User: The target is a cupin domain-containing protein from Pseudomonadota, possibly just one domain of it. Where does this 86-residue minibinder sit on it?

Target sequence: MDSEGMTVAVAKKDQARYVEGRRAFFKYRDLGVTDATHRRIRAQITEAETGMSKPTGWHVHKCEAQFVYMLNGWVDLEFADRKVRLSAGDSILIPGGTPHNETGTSDTFELLEISLPADMGTEPCAPPAGH

Starting binder: QELTREQLADLLEFLRLDRDYMRKHPGAKVNLGEDANLAEIAFMVQKKANGGEFTEEDRAQAQQMRALDLADVEAIIRKAEALQAQ

In silico complex, binder last:
């Protein structure tokens, strides 16, 4: 039943569809997955020509999971128990409800973001102990 | 839920980048509600500018700040700058 409602989605880079997102100065390339999966999955590319100089702040996602794969540049993440830099070729799975903070990026970067479900909620949270 | 000078500075840095981009790209929009921390700060700025206080009910409404245009972003910046100057 669930998979019967899904369709094949092909997104060609030379026919890119850009959508709005949390920053006007980032470009968000839609890959057609939200529609094809009836909003069970979102997949999109974030393309940045201007990086972030300040942290986004501690938050959790109200989702099952978020997966990020770095295509170019780097992003820095902070968790309760570690700091992580994701560079091109690196990936991370962030389960819903996991406190984290995006603390910086390279001047340019490109990443794939997948979320389950497509409508991923976000809620600020207090910094973990010691942060 | 007191609005700090650091929160104002963070909000202004991100929104000024949005504003500068949007001035160069007519029709650009931003879904500020997708950035939970900045959305709450921006909503607090707007509430304080109107003489109100941010409440727990406002958290859900902050996430509804979607498809903001240049005028919307500039208005928030002006209100944040006014609060910063106090």
């Amino acid at each position: 039943m669930d998979s019967e409602g899904m369709t094949v989605a092909v997104a060609k880079k030379d026919q890119a569809r850009y959508v709005e997102g949390r920053r006007a100065f980032f470009k968000y390339r839609d890959l057609g997955v939200t529609d094809a999966t009836h909003r069970r999955i979102r997949a999109q590319i974030t393309e940045a020509e201007t990086g972030m100089s300040k942290p986004t702040g501690w938050h959790v996602h109200k989702c099952e999971a978020q997966f990020v794969y770095m295509l170019n540049g780097w992003v820095d993440l902070e968790f309760a128990d570690r700091k992580v830099r994701l560079s091109a070729g690196d990936s991370i799975l962030i389960p819903g409800g996991t406190p984290h903070n995006e603390t910086g990026t390279s001047d340019t970067f490109e990443l794939l973001e997948i979320s389950l479900p497509a409508d991923m909620g976000t809620e600020p949270c207090a910094p973990p102990a010691g942060h | 839920q007191e609005l700090t000078r650091e929160q104002l500075a963070d909000l202004l840095e991100f929104l000024r980048l949005d504003r500068d981009y949007m001035r160069k790209h007519p029709g650009a929009k931003v879904n500020l509600g997708e950035d939970a921390n900045l959305a709450e700060i921006a909503f607090m700025v707007q509430k304080k500018a109107n003489g109100g206080e941010f409440t727990e009910e406002d958290r859900a409404q902050a996430q509804q700040m979607r498809a903001l245009d240049l005028a919307d972003v500039e208005a928030i910046i002006r209100k944040a700058e006014a609060l910063q100057a106090q």

Advisor: The site is mostly loops, including target E20 to F25 and S53 to W58, with a strand contributing T122 to P124. The binder meets it mainly through helix 1, the following loop and the start of helix 2. All structures and outcomes here are computed predictions, not measurements. Each round is compared with the reference, the best design so far.

User: What does the binder substitution D35S do?

Advisor: D35, in the binder's loop, rests against target R22. With serine, predicted affinity decreases. S35 only grazes target R22 and R23, and binder E34 loses contact with target G21, so serine may be too short to support this stretch.

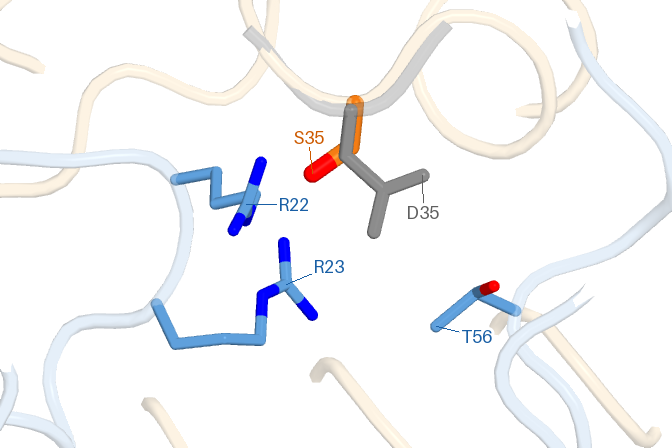
D35S near target R22, R23 and T56, with the old side chain gray, the new one orange and target residues blue. Here and below, any dashes link polar atoms that lie close in one sampled model; some don't hold up in repeat predictions, and the text doesn't count them.

User: What about E13R, in helix 1?

Advisor: E13 hydrogen-bonds to target S53 and lies against K54, forming a salt bridge. Arginine ranks far worse. No reliable pose emerges, plausibly because a positive charge now faces the target's lysine.

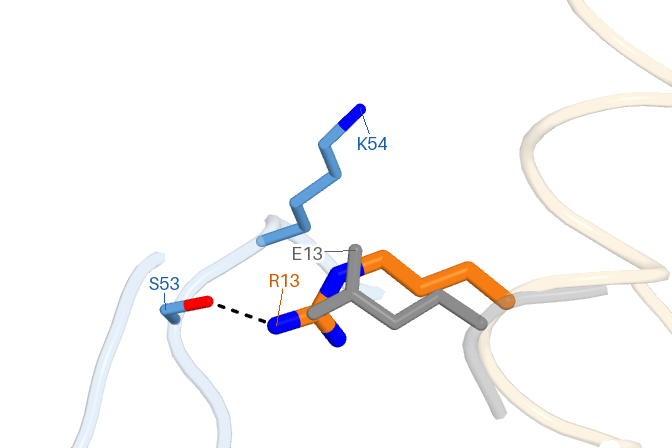
E13R beside target S53 and K54.

User: And E13Q?

Advisor: This puts a neutral amide in place of the acid that meets target S53 and K54. The predicted effect is negative. Glutamine keeps the hydrogen bond and packing but not the salt bridge, which suggests that the charge itself contributes.

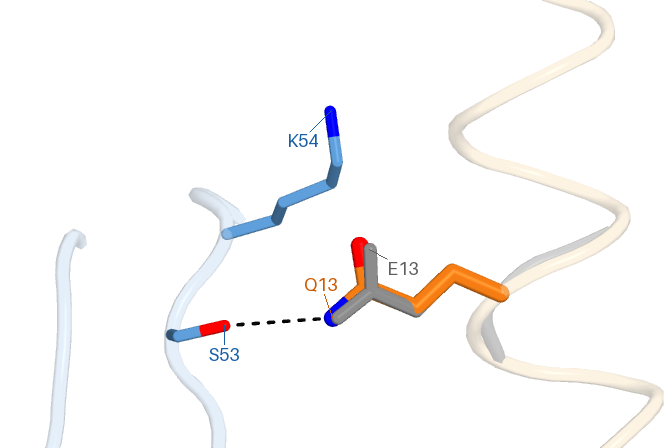
E13Q with target S53 and K54.

User: How does E34N fare?

Advisor: E34, in the binder's loop, leans on target G21 and R22. Predicted affinity decreases sharply. The complex is too uncertain to read, though asparagine may lack the reach and charge that suit a neighboring arginine.

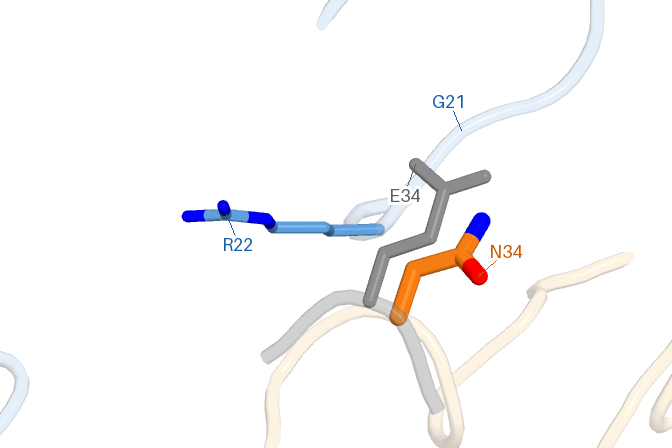
E34N next to target G21 and R22.

User: What happens with L17M?

Advisor: L17, on helix 1, touches target F25 and T50. Methionine ranks better, and this design becomes the reference. M17 keeps only the F25 contact, so the contacts don't explain the gain; a flexible, unbranched chain may simply fit the ring more comfortably.

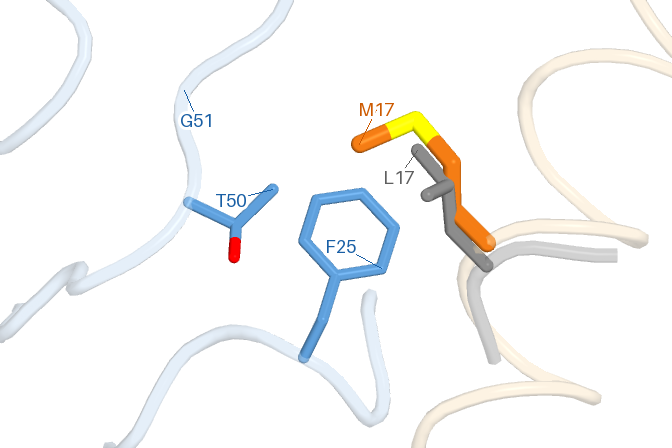
L17M among target F25, T50 and G51.

User: What does V30W do?

Advisor: V30 sits in the binder's loop against target R22, R23 and A24. The predicted effect is strongly negative. The binder cannot be placed with confidence, perhaps because tryptophan's double ring is too broad for this spot.

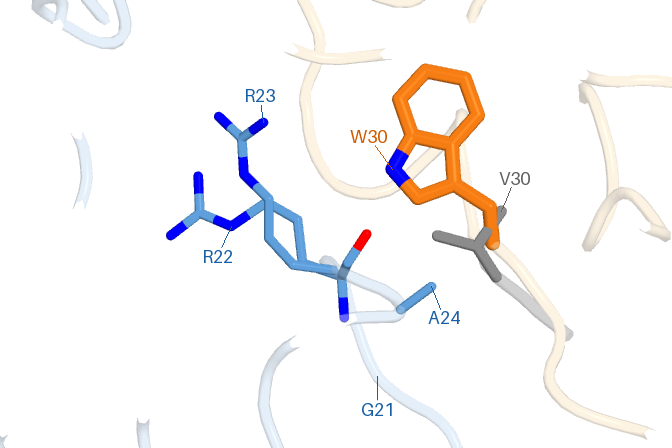
V30W alongside target G21 to A24.

User: And M17Q?

Advisor: The reference's M17 rests on target F25. Glutamine ranks worse, so methionine stays. Q17 still touches F25 and hydrogen-bonds to target S53. Other polar contacts appear, but binder F14 and N37 lose their packing against target M52 and P124, respectively. A nonpolar side chain probably suits the aromatic ring better.

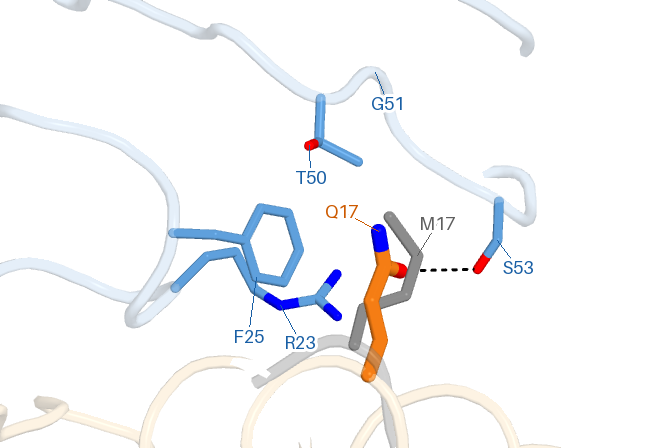
M17Q with target R23, F25, T50 and S53.

User: What about D18E?

Advisor: D18, on helix 1, lies against target R23, A24 and F25, with a salt bridge to R23 and a hydrogen bond to the A24 backbone. There is a large decrease in predicted affinity. Glutamate keeps both polar links but loses the A24 packing, while binder E13 stops packing against target K54, and binder F14 against target M52 and K54. The extra carbon may nudge the helix out of position.

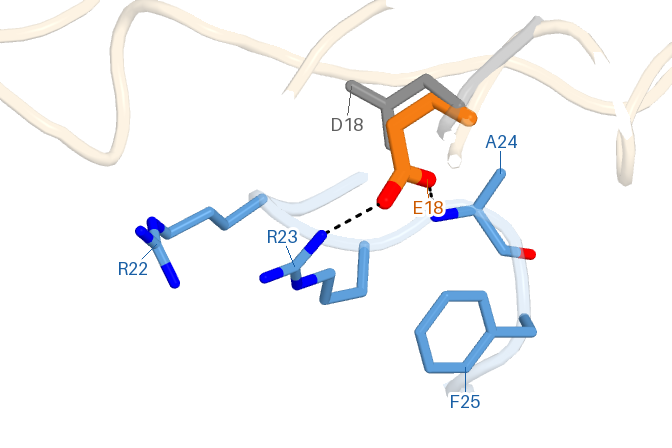
D18E near target R22 to F25, with the old binder laid onto the new pose.

User: How does V30Y fare?

Advisor: This round again replaces the valine against target R22, R23 and A24. Predicted affinity increases, and Y30 joins M17 in the reference. Tyrosine touches the same residues, and binder D35 gains a salt bridge to target R23, although binder K29, N31 and N37 each give up some contact. A single ring may cover this target loop well without tryptophan's bulk.

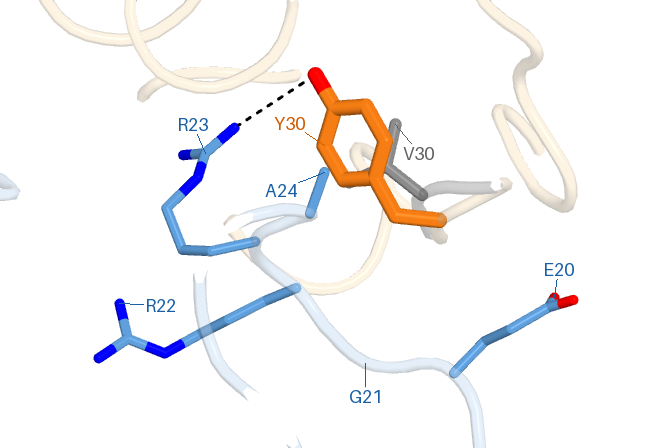
V30Y beside target E20 to A24.

User: And Y30A?

Advisor: Alanine replaces the ring lying across target R22 to A24. It ranks far worse. A30 only brushes target G21, R22 and A24, and new contacts from binder K29 and E34 apparently cannot make up for the lost surface.

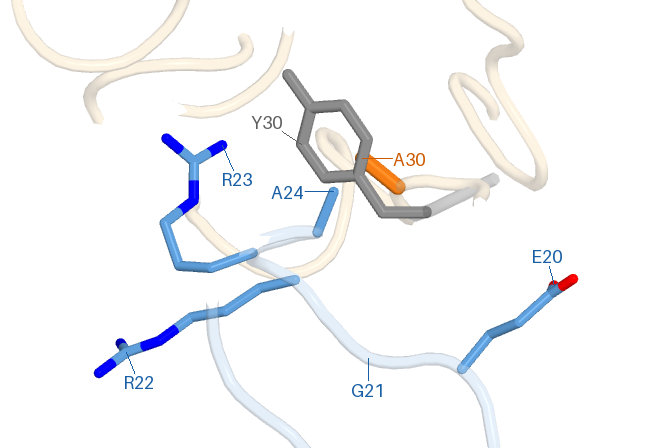
Y30A with target E20 to A24.

User: What does K29Y do?

Advisor: In the reference, the binder's loop residue K29 hardly reaches target E20. Predicted affinity decreases greatly. There is no dependable pose, and such a faint original contact doesn't explain the loss.

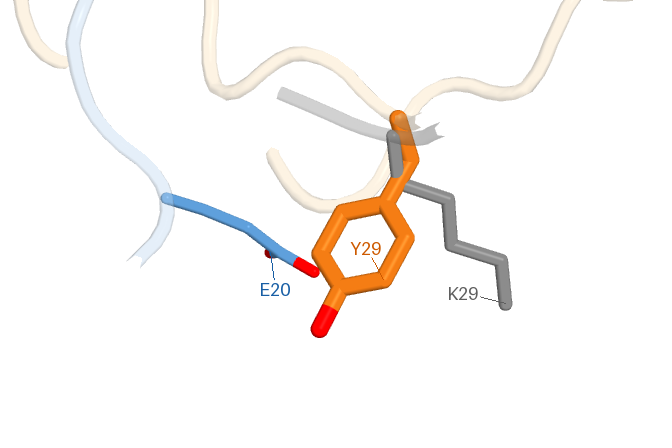
K29Y near target E20, with the variant laid onto the earlier design's pose.

User: What about N31R?

Advisor: N31, in the same loop, hydrogen-bonds backbone to backbone with target G21. Arginine has a strongly negative predicted effect. The binder's placement becomes uncertain; asparagine may favor a loop shape that presents the backbone to the target.

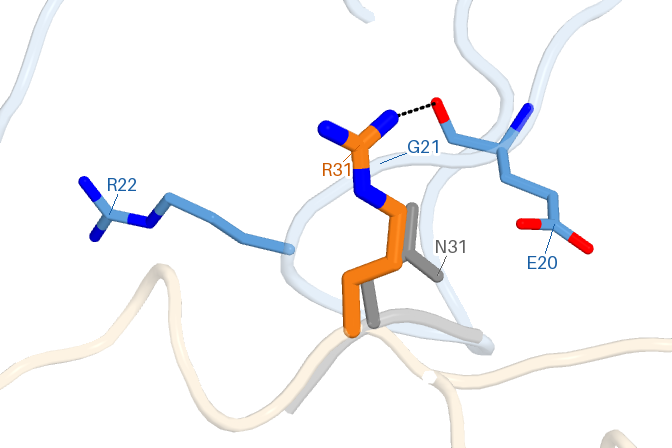
N31R next to target E20, G21 and R22.

User: How does D18E do with Y30 present?

Advisor: D18 still forms its salt bridge to target R23, bonds to the A24 backbone and touches A24 and F25. Glutamate again ranks far worse. This time no trustworthy pose results, consistent with a position that needs the shorter acid.

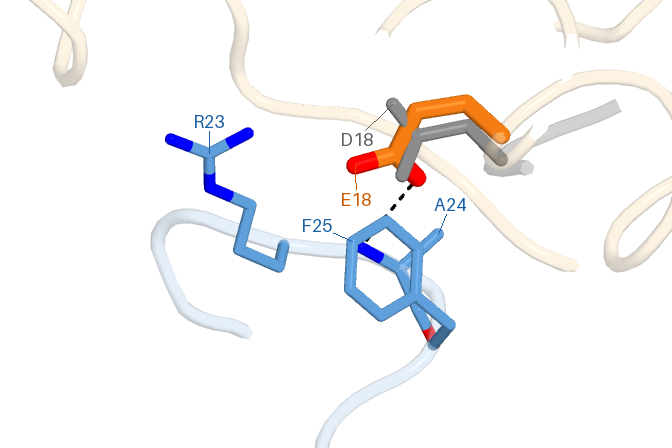
D18E beside target R23, A24 and F25.

User: What happens with A36P?

Advisor: A36, at the start of helix 2, sits on target T122 and P124. Proline ranks worse. It adds contacts with target H59 and E123, and binder N37 gains hydrogen bonds to the target backbone, so the contacts don't account for the result. Proline's rigidity might strain the entry into the helix.

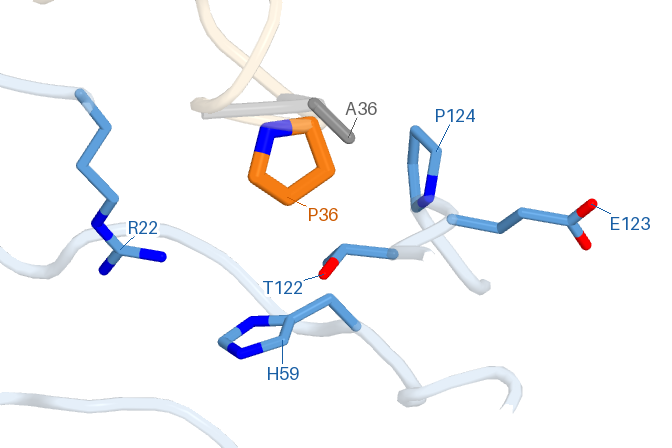
A36P among target H59, T122, E123 and P124.

User: And N37T?

Advisor: N37, on helix 2, nestles against target T56, G57 and P124 and hydrogen-bonds to the W58 backbone. Predicted affinity decreases steeply. No pose is reliable, and the likely reason is that short, branched threonine cannot reach the backbone as the amide does.

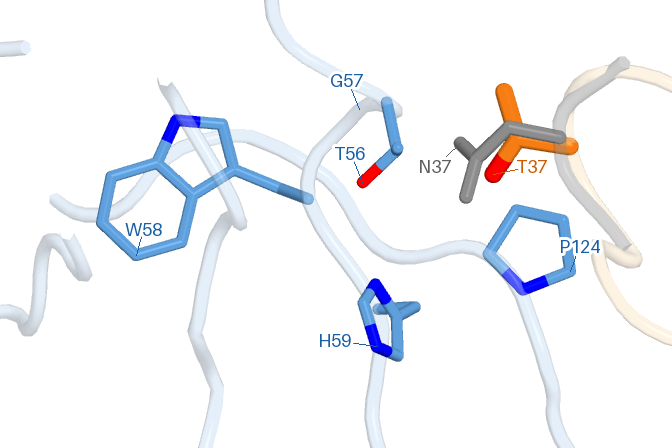
N37T near target T56 to H59 and P124, with the variant laid onto the earlier design's pose.

User: What does N31D do?

Advisor: It puts a similarly sized acid at the position whose backbone pairs with target G21. The predicted effect is large and negative. That bond survives, but binder E34 loses contact with target G21, and binder E40 with target P124. The added charge may unsettle the binder's loop.

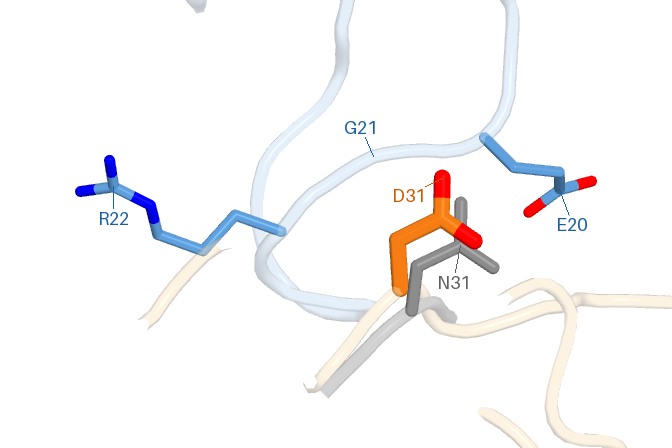
N31D with target E20, G21 and R22.

User: What about F14N?

Advisor: F14, on helix 1, presses against target R23, M52, K54 and P55. The predicted effect is positive, and N14 enters the reference. Asparagine stays against R23, hydrogen-bonds to it and to target S53, and adds a backbone hydrogen bond with R23. Binder M17 now touches S53 and binder N37 bonds to the backbone of target T56 and G57, while binder D35 loses its bridge to R23. This partly polar patch seems to reward hydrogen bonding over hydrophobic bulk.

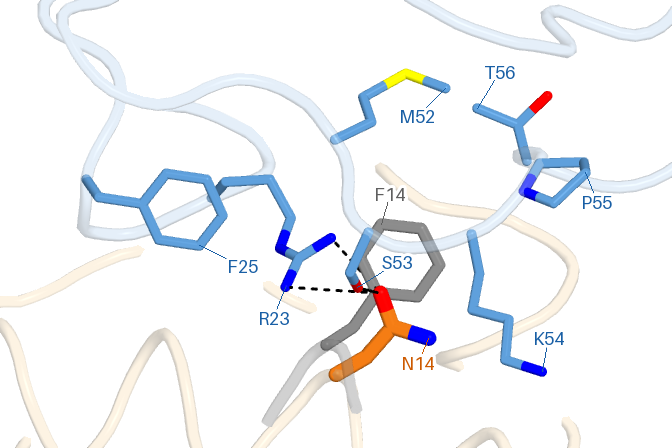
F14N among target R23, F25 and M52 to T56.

User: How does D35S fare in this reference?

Advisor: D35 now both rests against target R22 and forms a salt bridge with it. Serine ranks far worse, a larger setback than before. The pose is unresolved, possibly because the substitution now removes a charge pair as well as packing.

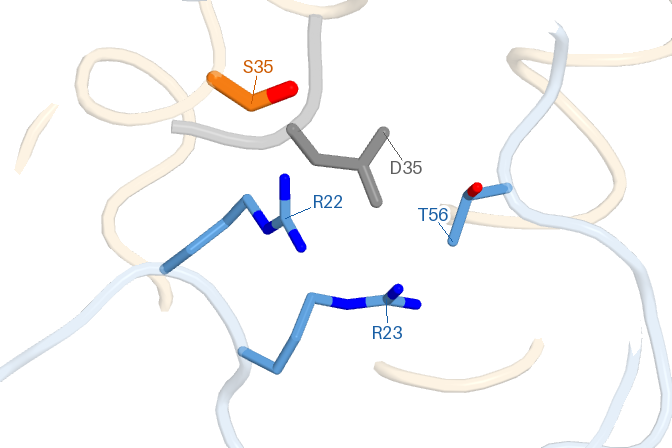
D35S beside target R22, R23 and T56.

User: And L32K?

Advisor: L32, in the binder's loop, makes only glancing contact with target R22. Lysine brings a large decrease in predicted affinity. No convincing complex is modelled. A positive charge may be repelled by the arginine, or leucine may help hold the loop's shape.

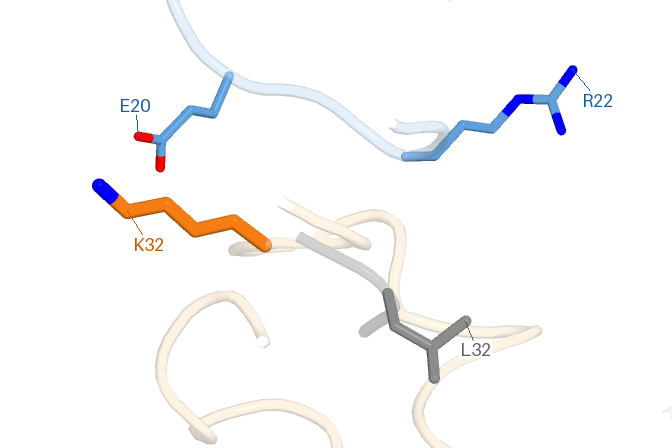
L32K near target E20 and R22, with the variant laid onto the earlier design's pose.

User: Which design comes out best overall?

Advisor: The one carrying F14N, L17M and V30Y. It ranks far better than the start, and its interface is predicted with confidence.

Final binder: QELTREQLADLLENLRMDRDYMRKHPGAKYNLGEDANLAEIAFMVQKKANGGEFTEEDRAQAQQMRALDLADVEAIIRKAEALQAQ

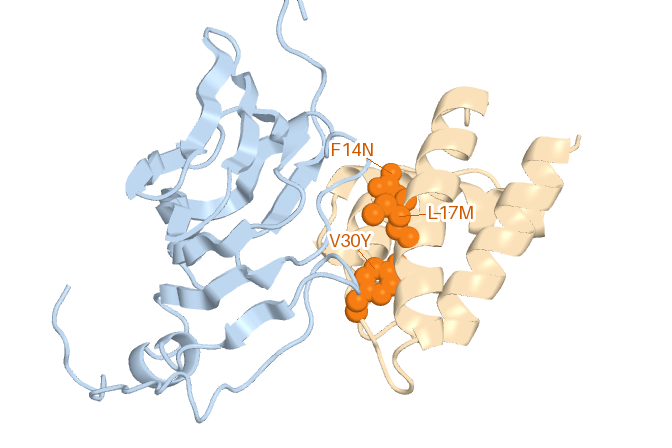
The whole final complex, with the target pale blue, the binder pale orange and the side chains that differ from the start as orange spheres.

User: What does this target want from a binder?

Advisor: The predictions favor acids facing its basic residues: binder D10 and E13 at target K54, binder D18 at target R23, and binder E34 and D35 at target R22. Length appears to matter as well as charge, with aspartate strongly preferred to glutamate at binder position 18.

On helix 1, they favor a small hydrogen-bonding amide at position 14 and a flexible nonpolar chain at 17. Binder Y21 and M22 cover the patch formed by target A24 and F25, though no round tests them, or D10. In the binder's loop, tyrosine is the best of the residues tried at 30, and asparagine at 31. Helix 2 does best with alanine at 36 against the target's strand and asparagine at 37 reaching the backbone of target T56 to W58.

The predictions argue against removing the tested acids, placing positive charges at binder positions 13, 31 or 32, or using tyrosine at 29, tryptophan or alanine at 30, or aspartate at 31. Extra contacts alone are a poor guide: binder Q17 and P36 both make new ones, yet predicted affinity decreases.